The target is a type II toxin-antitoxin system HicB family antitoxin from Cyanophyceae.

Target sequence: MEFYSVVLRKSSGYWVALCLENGIVAQGDNPEQSISKLQEAIESFLLVCETEEKVDQSPISILELHEFLTIDEDNKSNSYELRKVYA

Starting nanobody, numbered sequentially along the chain: EVQLVESGGGVVQPGGSLRLSCAASGFTSSPDYMYWYRQAAGIERELIASISIDGSTRYVDSVKGRFTISRDNSENTMYLQMNSLRAEDTGLYYCAAIARRGRYGFLFAYWGQGTLVTVSS

Co-folded model of the target and the binder:
Amino acid sequence: MEFYSVVLRKSSGYWVALCLENGIVAQGDNPEQSISKLQEAIESFLLVCETEEKVDQSPISILELHEFLTIDEDNKSNSYELRKVYA
Amino acid sequence: EVQLVESGGGVVQPGGSLRLSCAASGFTSSPDYMYWYRQAAGIERELIASISIDGSTRYVDSVKGRFTISRDNSENTMYLQMNSLRAEDTGLYYCAAIARRGRYGFLFAYWGQGTLVTVSS
């Protein structure tokens, strides 16, 4: 896999990054930090997957994505980004 | 609120041993995966060991045979037994965890603050 599809959103005082391909979430003080922490988490997760064939790496469902995107549904100032994040 | 708190760091002579602990709190069930990272001064953090909820372990080559990762799921605590310590093992040791949270089971990643290990003669 050449890159991951990452959705970024701002939460109360921090940024949250979600990887669509595996459902891993990390948070940070700013968008760049949240992505960096997500990449570390994915890297660690992949080491487990190399040796455990039963580990599920399923993409998140549309329902799961919808919930992630609607947490602040009544606030039009929410910022959502979709980024390519290379491994 | 989820917290990971490391302990057990200190100063030890080359060839010595230390045991690190990582107490995980705020989880409703044991984390799916737990990890030890380390960071020497001026270098990016590196993953050194991982353990799955079923007890399966993984190590990087530089620590294989010297370090043993373990966990106690009833206490939500992870350990790192470090033997035959070398000067190159000096650094901050971080606990990390990946756990499913919420109705839909997103895999959340968490990090602790680190515990300092100094290997010096």
């Amino acid at each position: 896999m050449e890159f991951y599809s990452v959705v970024l959103r701002k939460s109360s005082g921090y940024w949250v990054a979600l990887c669509l391909e595996n459902g891993i979430v990390a948070q940070g003080d700013n968008p760049e930090q949240s992505i960096s922490k997500l990449q570390e988490a994915i890297e660690s997760f992949l080491l487990v997957c190399e040796t455990e064939e039963k580990v599920d790496q399923s993409p998140i469902s549309i329902l799961e994505l919808h919930e992630f995107l609607t947490i602040d549904e009544d606030n039009k100032s929410n910022s959502y980004e979709l980024r390519k994040v290379y491994a | 609120e989820v917290q990971l708190v490391e302990s057990g760091g200190g100063v030890v002579q080359p060839g010595g041993s230390l045991r690190l602990s990582c107490a995980a709190s705020g989880f409703t069930s044991s984390p799916d995966y737990m990890y030890w990272y380390r960071q020497a001064a001026g270098i990016e953090r590196e993953l050194i060991a991982s353990i799955s909820i079923d007890g399966s372990t993984r190590y990087v080559d530089s620590v294989k045979g010297r370090f043993t990762i373990s966990r106690d799921n009833s206490e939500n605590t992870m350990y790192l037994q470090m033997n035959s310590l070398r000067a190159e093992d000096t650094g901050l040791y971080y606990c990390a965890a990946i756990a499913r949270r919420g109705r839909y089971g997103f895999l959340f990643a968490y990090w602790g603050q680190g515990t300092l290990v100094t290997v010096s003669s």

All structures and binding outcomes here were estimated by computation, and none has been measured.

## Round 1: CDR2 and CDR3

R58K/I98V/Y104W/F106S changed four binder residues. Arg58 had rested on target Thr51, Ile98 on Ala41 and Tyr104 on Leu63, Glu64 and Glu67, while Phe106 sat among target Leu18, Val25, Ile60, Glu64 and Phe68.

In our computational screen, the edits were predicted to weaken binding, so the starting nanobody remained the working design. The variant could not be placed reliably on the target. Putting serine into the largely hydrophobic Phe106 site was a plausible cause, though any of the four could have contributed.

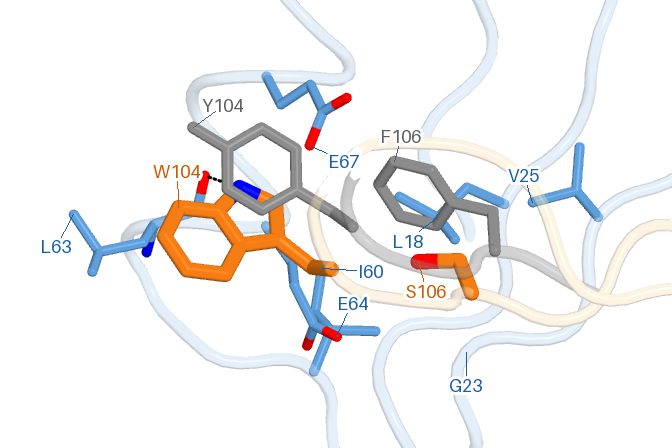
F106S and Y104W near target Leu18, Val25, Ile60 and Glu67, with old side chains gray, new ones orange and target residues blue. Dashes in these pictures mark polar contacts in a single prediction; the text follows the consensus of the predictions, so the two can differ.

## Round 2: Ser56 and three aromatics

S56E/Y104A/F106Y/F108Y revisited binder Tyr104 and Phe106, along with Ser56, which grazed target Glu52, and Phe108, which lay on target Val25.

The set seemed to diminish predicted affinity and was dropped. No dependable complex emerged. The new glutamate may have repelled target Glu52, or a hydroxyl at binder position 106 may have been costly to bury.

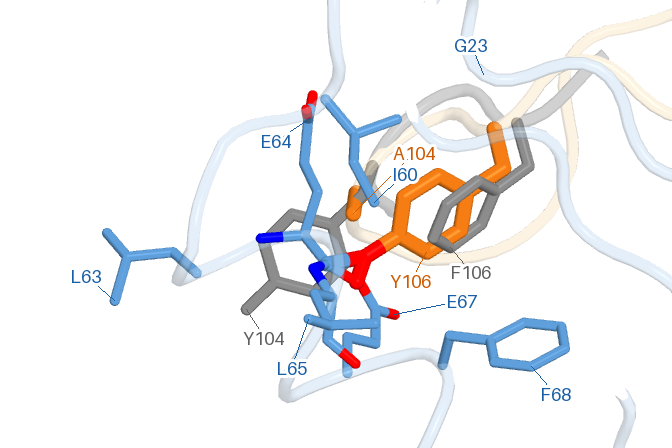
F106Y and Y104A beside target Ile60, Glu64, Glu67 and Phe68.

## Round 3: Asp54 and Ile98

D54Y/I98L replaced a CDR2 aspartate lying near the like charge of target Glu52 and the CDR3 isoleucine that touched target Ala41.

Built from the starting nanobody, this variant was predicted to be much the stronger binder and became the working design. Leu98 now reached target Ile24 and Phe45, Tyr54 found no lasting partner, and Tyr104 lost target Leu63. Relief of charge repulsion, a better hydrophobic fit from leucine's branching, or both could explain the gain.

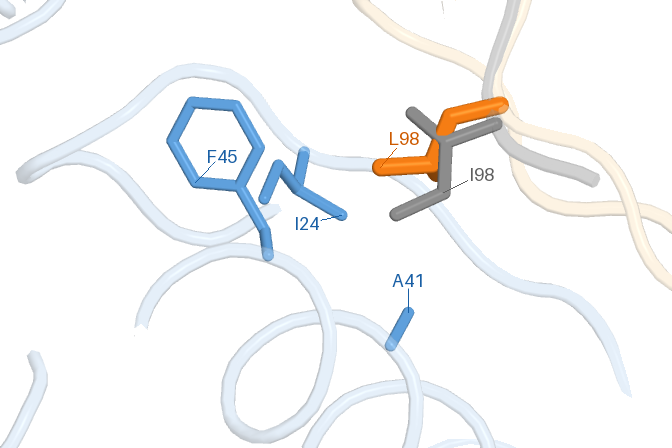
I98L among target Ile24, Ala41 and Phe45.

## Round 4: Arg58 and Ala109

R58T/A109V altered the arginine on target Thr51 and an alanine that touched target Ala26 while hydrogen bonding, backbone to backbone, with Val25.

Computed affinity worsened, and neither edit was kept. Thr58 still met target Thr51, and Val109 retained the alanine's contacts while adding target Ala41. The contacts therefore did not explain the loss.

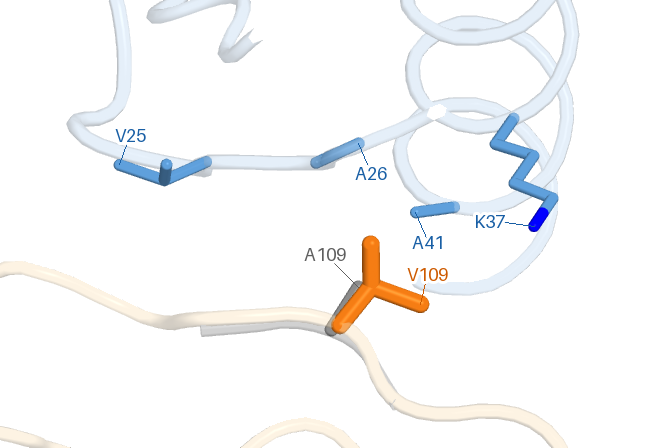
A109V with target Val25, Ala26, Lys37 and Ala41.

## Round 5: Ser50 and Leu107

In S50V/L107V, the binder's serine had only brushed target Val48. Its leucine had leaned on target Ile24 and made main-chain hydrogen bonds with Gly23 and Val25.

If tested, this variant would be expected to fall far behind the working design, which stood. Its binding geometry was uncertain. Valine can make the same backbone bonds, so its shorter reach toward target Ile24, or crowding at binder position 50, seemed the likelier trouble.

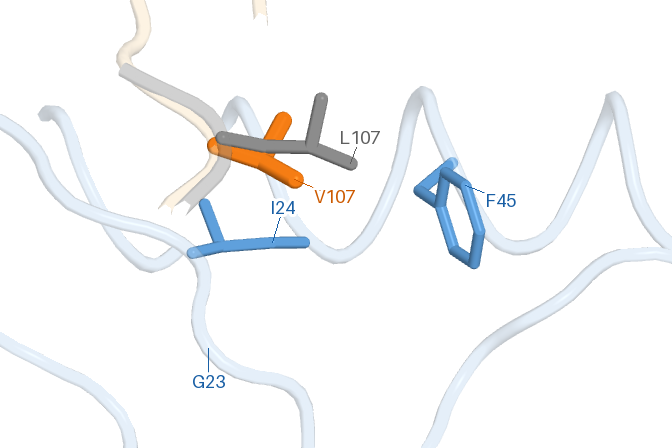
L107V beside target Gly23, Ile24 and Phe45.

## Round 6: CDR1 and CDR3

Y33M/L98Y/L107M/F108I reworked a hydrophobic cluster. Binder Tyr33 had covered target Phe45 and Val48, Leu98 had touched Ile24 and Phe45, and Leu107 and Phe108 had lined the target strand at Ile24 and Val25.

The screen predicted much weaker binding, and the edits were discarded. No trustworthy arrangement was found. Since the replacements were all fairly hydrophobic, shape probably mattered here as well as greasiness.

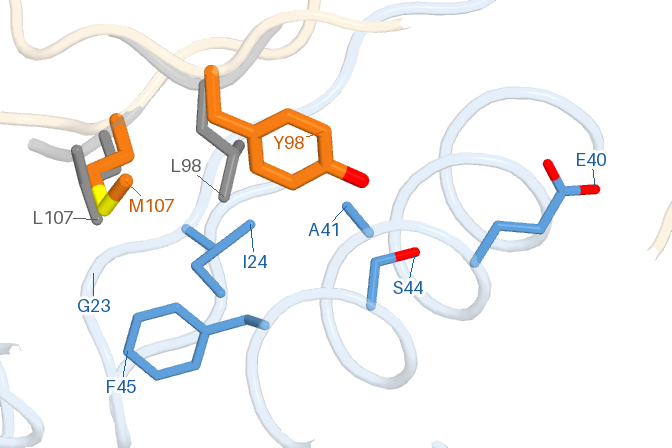
L107M and L98Y near target Ile24, Ala41, Ser44 and Phe45.

## Round 7: Tyr104 and Gly105

Y104G/G105S replaced a CDR3 tyrosine, then lying against target Glu67 and Ile71, and a glycine that skimmed target Glu64.

The pair seemed to leave predicted affinity about intact and was not carried forward. Ser105 hydrogen bonded to target Glu64, but Gly104 held nothing steadily, and binder Phe106 and Trp111 lost target Phe68 and Glu40, respectively. The new bond may have offset those losses, or the tyrosine may have contributed little.

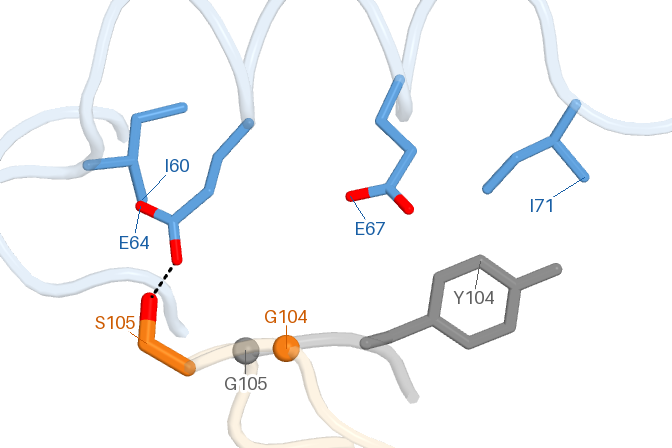
G105S and Y104G with target Glu64, Glu67 and Ile71.

## Round 8: Tyr104 and Phe106

Y104N/F106K exchanged two binder rings for polar side chains. Tyr104 had touched target Glu67 and Ile71, and Phe106 had filled the site around target Leu18, Val25 and Ile60.

Made from the working design, the variant was modelled as by far the weaker binder and set aside. It had no convincing placement, perhaps because a charged lysine is expensive to bury among hydrophobic residues, even with target Glu64 nearby.

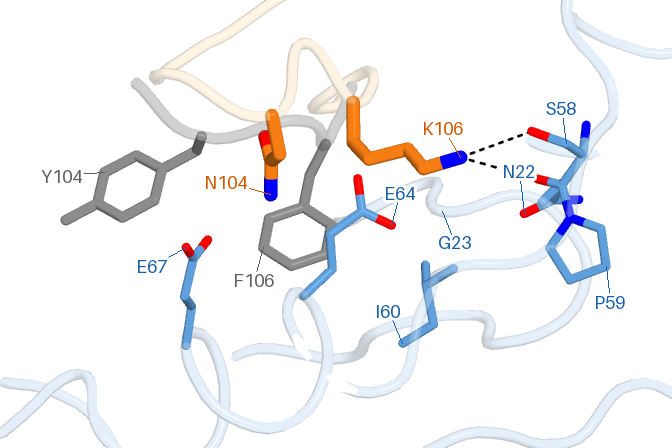
F106K and Y104N near target Gly23, Ile60, Glu64 and Glu67.

## Round 9: Arg58 and CDR3

R58P/Y104I/F106Y/L107I changed the same two rings, plus binder Arg58 on target Thr51 and binder Leu107 on target Ile24.

Predicted affinity worsened sharply, leaving the working design in place. The new contacts could not be read with confidence. Proline may have distorted CDR2, while tyrosine at 106 and a beta-branched residue at 107 echoed edits from rounds 2 and 5.

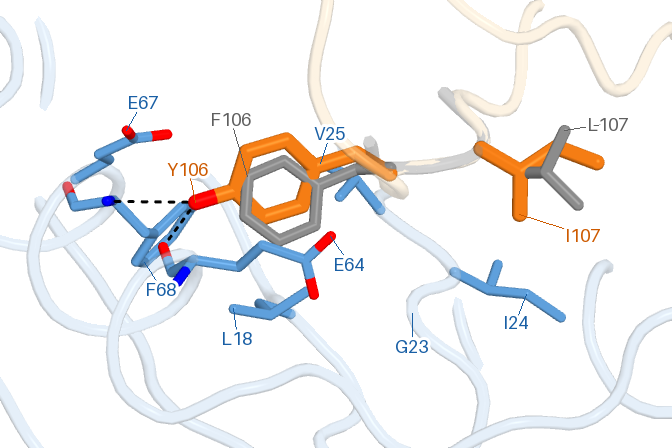
F106Y and L107I with target Leu18, Ile24, Val25 and Phe68.

## Round 10: All three loops

Y33I/R58S/Y104W/F106G replaced binder Tyr33 on target Phe45 and Val48, Arg58 on Thr51, Tyr104 on Glu67 and Ile71, and Phe106 in its hydrophobic site.

In an experiment, the variant would be expected to trail the working design badly, and it was not kept. The model settled on no clear complex. Glycine would leave the Phe106 site empty, and isoleucine might cover the target helix less well than Tyr33 did.

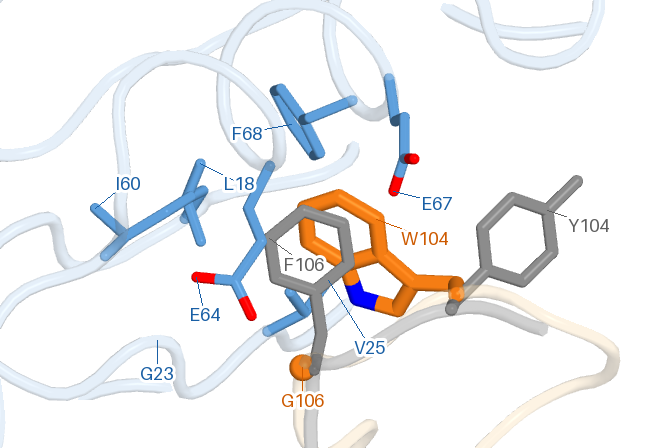
F106G and Y104W near target Leu18, Val25, Ile60 and Glu67.

## Round 11: Positions 104 and 106

Y104S/F106P removed the binder ring on target Glu67 and Ile71 and the one enclosed by target Leu18, Val25, Ile60, Glu64 and Phe68.

Our screen predicted weaker binding, so the working design stayed. Ser104 only grazed target Glu64, and Pro106 kept target Val25 and Glu64 but lost Leu18, Ile60 and Phe68. Because removing Tyr104 had been tolerated in round 7, the lost phenylalanine was the likelier cause.

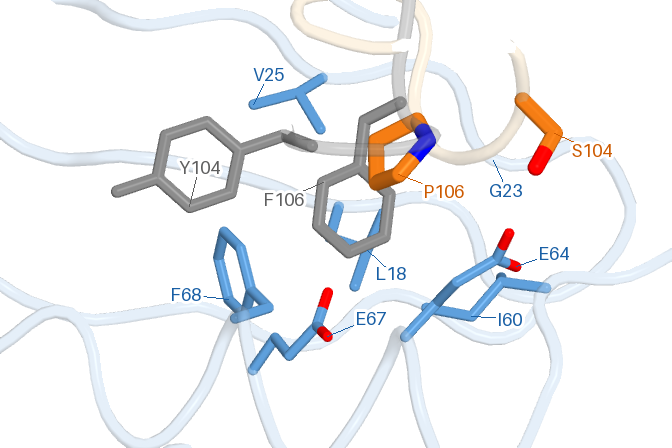
F106P and Y104S among target Leu18, Val25, Ile60, Glu64 and Phe68.

## Round 12: Tyr35 and Ser52

Y35F/S52T took the hydroxyl off a CDR1 tyrosine resting on target Ser44 and added a methyl to a CDR2 serine that then had no stable contact.

The pair seemed to enhance predicted affinity and entered the working design. Phe35 touched target Val48 as well as Ser44, and binder Thr52 settled against target Glu52. Both plausibly improved packing along the target helix and the loop after it, though their shares could not be separated.

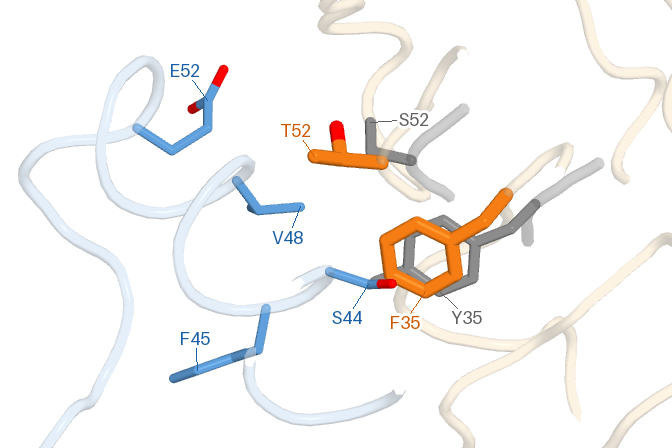
Y35F and S52T beside target Ser44, Phe45, Val48 and Glu52.

## Round 13: Tyr33 and CDR3

Y33N/F106A/L107G/F108R replaced binder Tyr33, on target Phe45 and Val48, and the stretch from Phe106 to Phe108, which gripped target Gly23 through Val25 and the neighbouring hydrophobic site.

Derived from the new working design, this was predicted to be a far weaker binder and went no further. No reliable structure resulted. Small or polar replacements presumably stripped away much of the interface's nonpolar core.

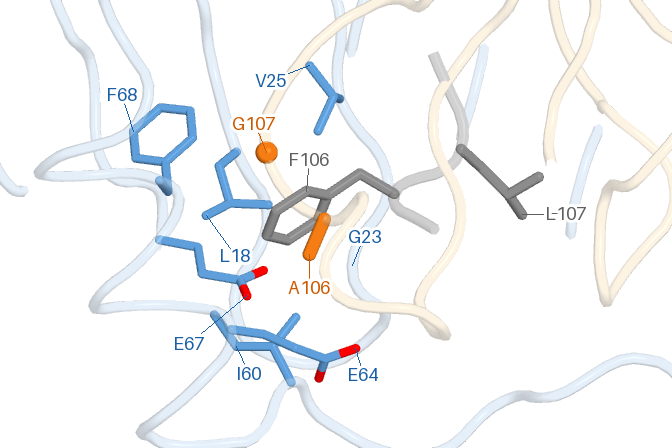
F106A and L107G near target Leu18, Gly23, Val25 and Ile60.

## Round 14: Leu107 and Phe108

L107F/F108A enlarged the binder leucine that touched target Ile24 and Phe45 and shrank the phenylalanine over target Val25.

Computed affinity fell steeply, and the pair was dropped. Without a credible complex the cause stayed open, but a ring at 107 may have been too bulky, and alanine at 108 would offer target Val25 little cover.

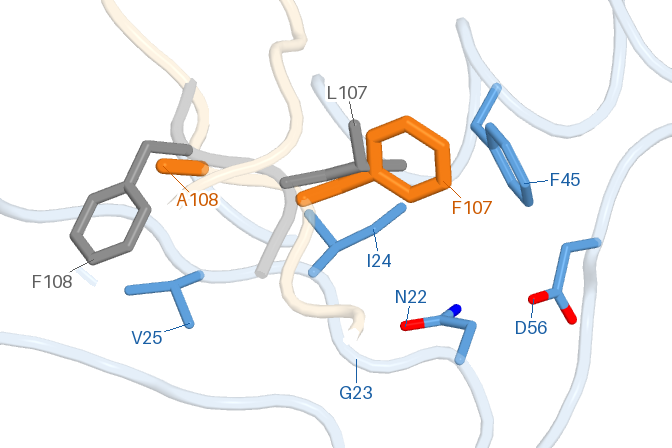
L107F and F108A with target Ile24, Val25 and Phe45.

## Round 15: Phe35 and Phe108

F35D/F108Q put polar groups in place of binder Phe35, on target Ser44 and Val48, and binder Phe108, on target Val25.

If tested, it would be expected to finish well behind the working design, which was retained. Its position on the target was unresolved. Each edit probably uncovered a target valine, and burying the aspartate would add a desolvation cost.

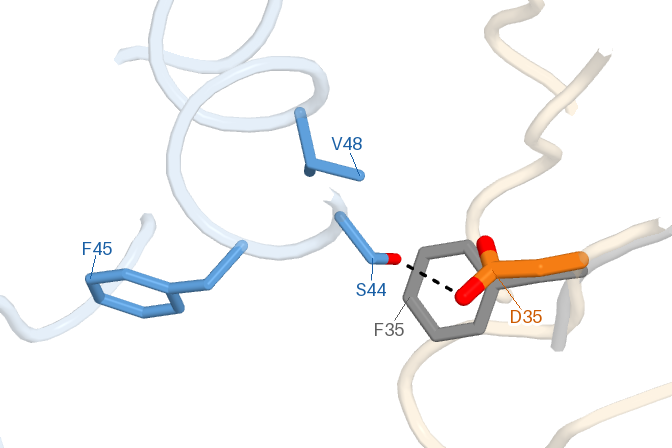
F35D beside target Ser44, Phe45 and Val48.

## Round 16: Three rings and Ser56

F35Q/S56K/Y104G/F108L changed those two phenylalanines again, together with binder Ser56, now hydrogen bonded to target Glu52, and Tyr104, back on target Leu63, Glu64 and Glu67.

The screen predicted greatly weakened binding, and nothing was carried forward. No firm geometry emerged. Any attraction between Lys56 and target Glu52 apparently could not make up for the lost rings and serine.

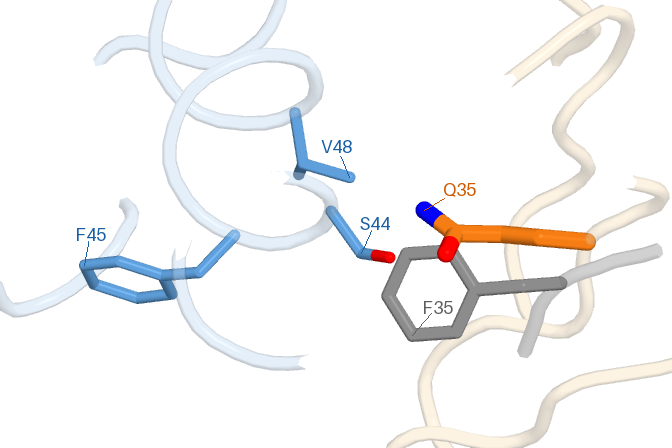
F35Q near target Ser44, Phe45 and Val48.

## Round 17: Arg58 and Leu98

R58D/L98T reversed the charge of a binder arginine that by now lay on target Leu47 and Thr51 and formed a salt bridge with Glu50. It also shortened the leucine on target Ile24 and Phe45.

The pair seemed to diminish predicted affinity severely and was rejected. Asp58 kept only target Thr51, Thr98 had no consistent contact, and binder Phe106 lost target Ile60. Both the broken salt bridge and the lost hydrophobic packing probably contributed.

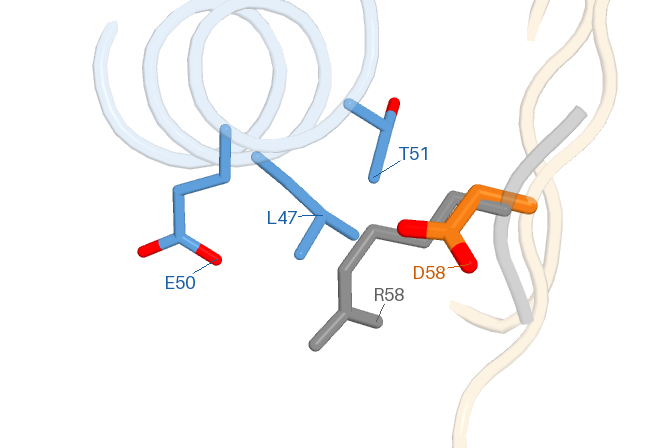
R58D with target Leu47, Glu50 and Thr51.

## Round 18: Tyr54 and CDR3

Y54G/Y104S/G105S/F108Y altered binder Tyr54 and Gly105, neither in steady contact, along with Tyr104 on target Leu63, Glu64 and Glu67 and Phe108 on target Val25.

Built from the working design, the variant was predicted to be the stronger binder and replaced it. Ser105 hydrogen bonded to target Glu64, Tyr108 stayed on target Val25, and Gly54 and Ser104 had no regular partners. The new bond may have helped, but it had also appeared in round 7 without a net gain, so no single edit could take the credit.

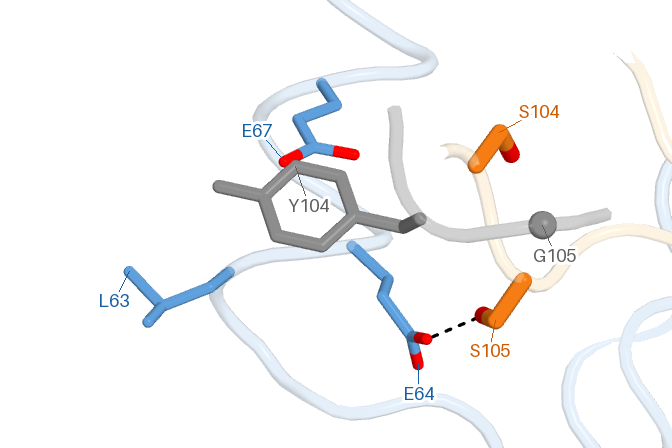
Y104S and G105S beside target Leu63, Glu64 and Glu67.

## What this target wants

The best design came from round 18 and carried Y35F/S52T/D54G/I98L/Y104S/G105S/F108Y. It was predicted to bind far better than the start, with moderate confidence in the modelled interface.

Final sequence: EVQLVESGGGVVQPGGSLRLSCAASGFTSSPDYMFWYRQAAGIERELIASITIGGSTRYVDSVKGRFTISRDNSENTMYLQMNSLRAEDTGLYYCAALARRGRSSFLYAYWGQGTLVTVSS

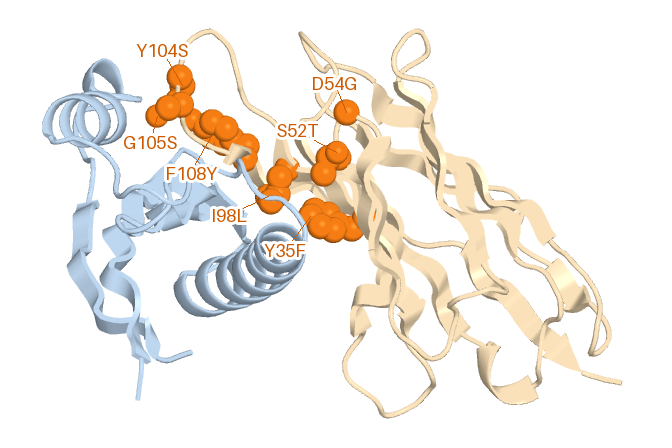
The whole final complex, with the target pale blue, the binder pale orange and side chains that differ from the start as orange spheres.

The predictions favored a CDR3 that paired with the target's strand, bonding through the backbones of Leu107 and Ala109 to target Gly23 and Val25. Around it they favored closely fitted hydrophobic side chains: phenylalanine at 106 among target Leu18, Val25, Ile60 and Phe68, leucines at 98 and 107 near target Ile24 and Phe45, and phenylalanine or tyrosine at 108 over target Val25.

Along the target helix, the preferred binder had Tyr33 and Phe35 covering Ser44, Phe45 and Val48, and Arg58 pairing with Glu50. Binder framework residues Tyr37, Arg45, Leu47 and Trp111 also met this helix but were never varied. At the acidic edges, the predictions favored small hydroxyl side chains, with binder Thr52 and Ser56 at target Glu52 and binder Ser105 at target Glu64. Positions 54 and 104 needed no large side chain.

Since edits always came in groups, the cautions are inferences too. The predictions argued against acidic residues near target Glu50 and Glu52, small or charged replacements in the hydrophobic core, and even conservative reshaping of binder Phe106 and Leu107.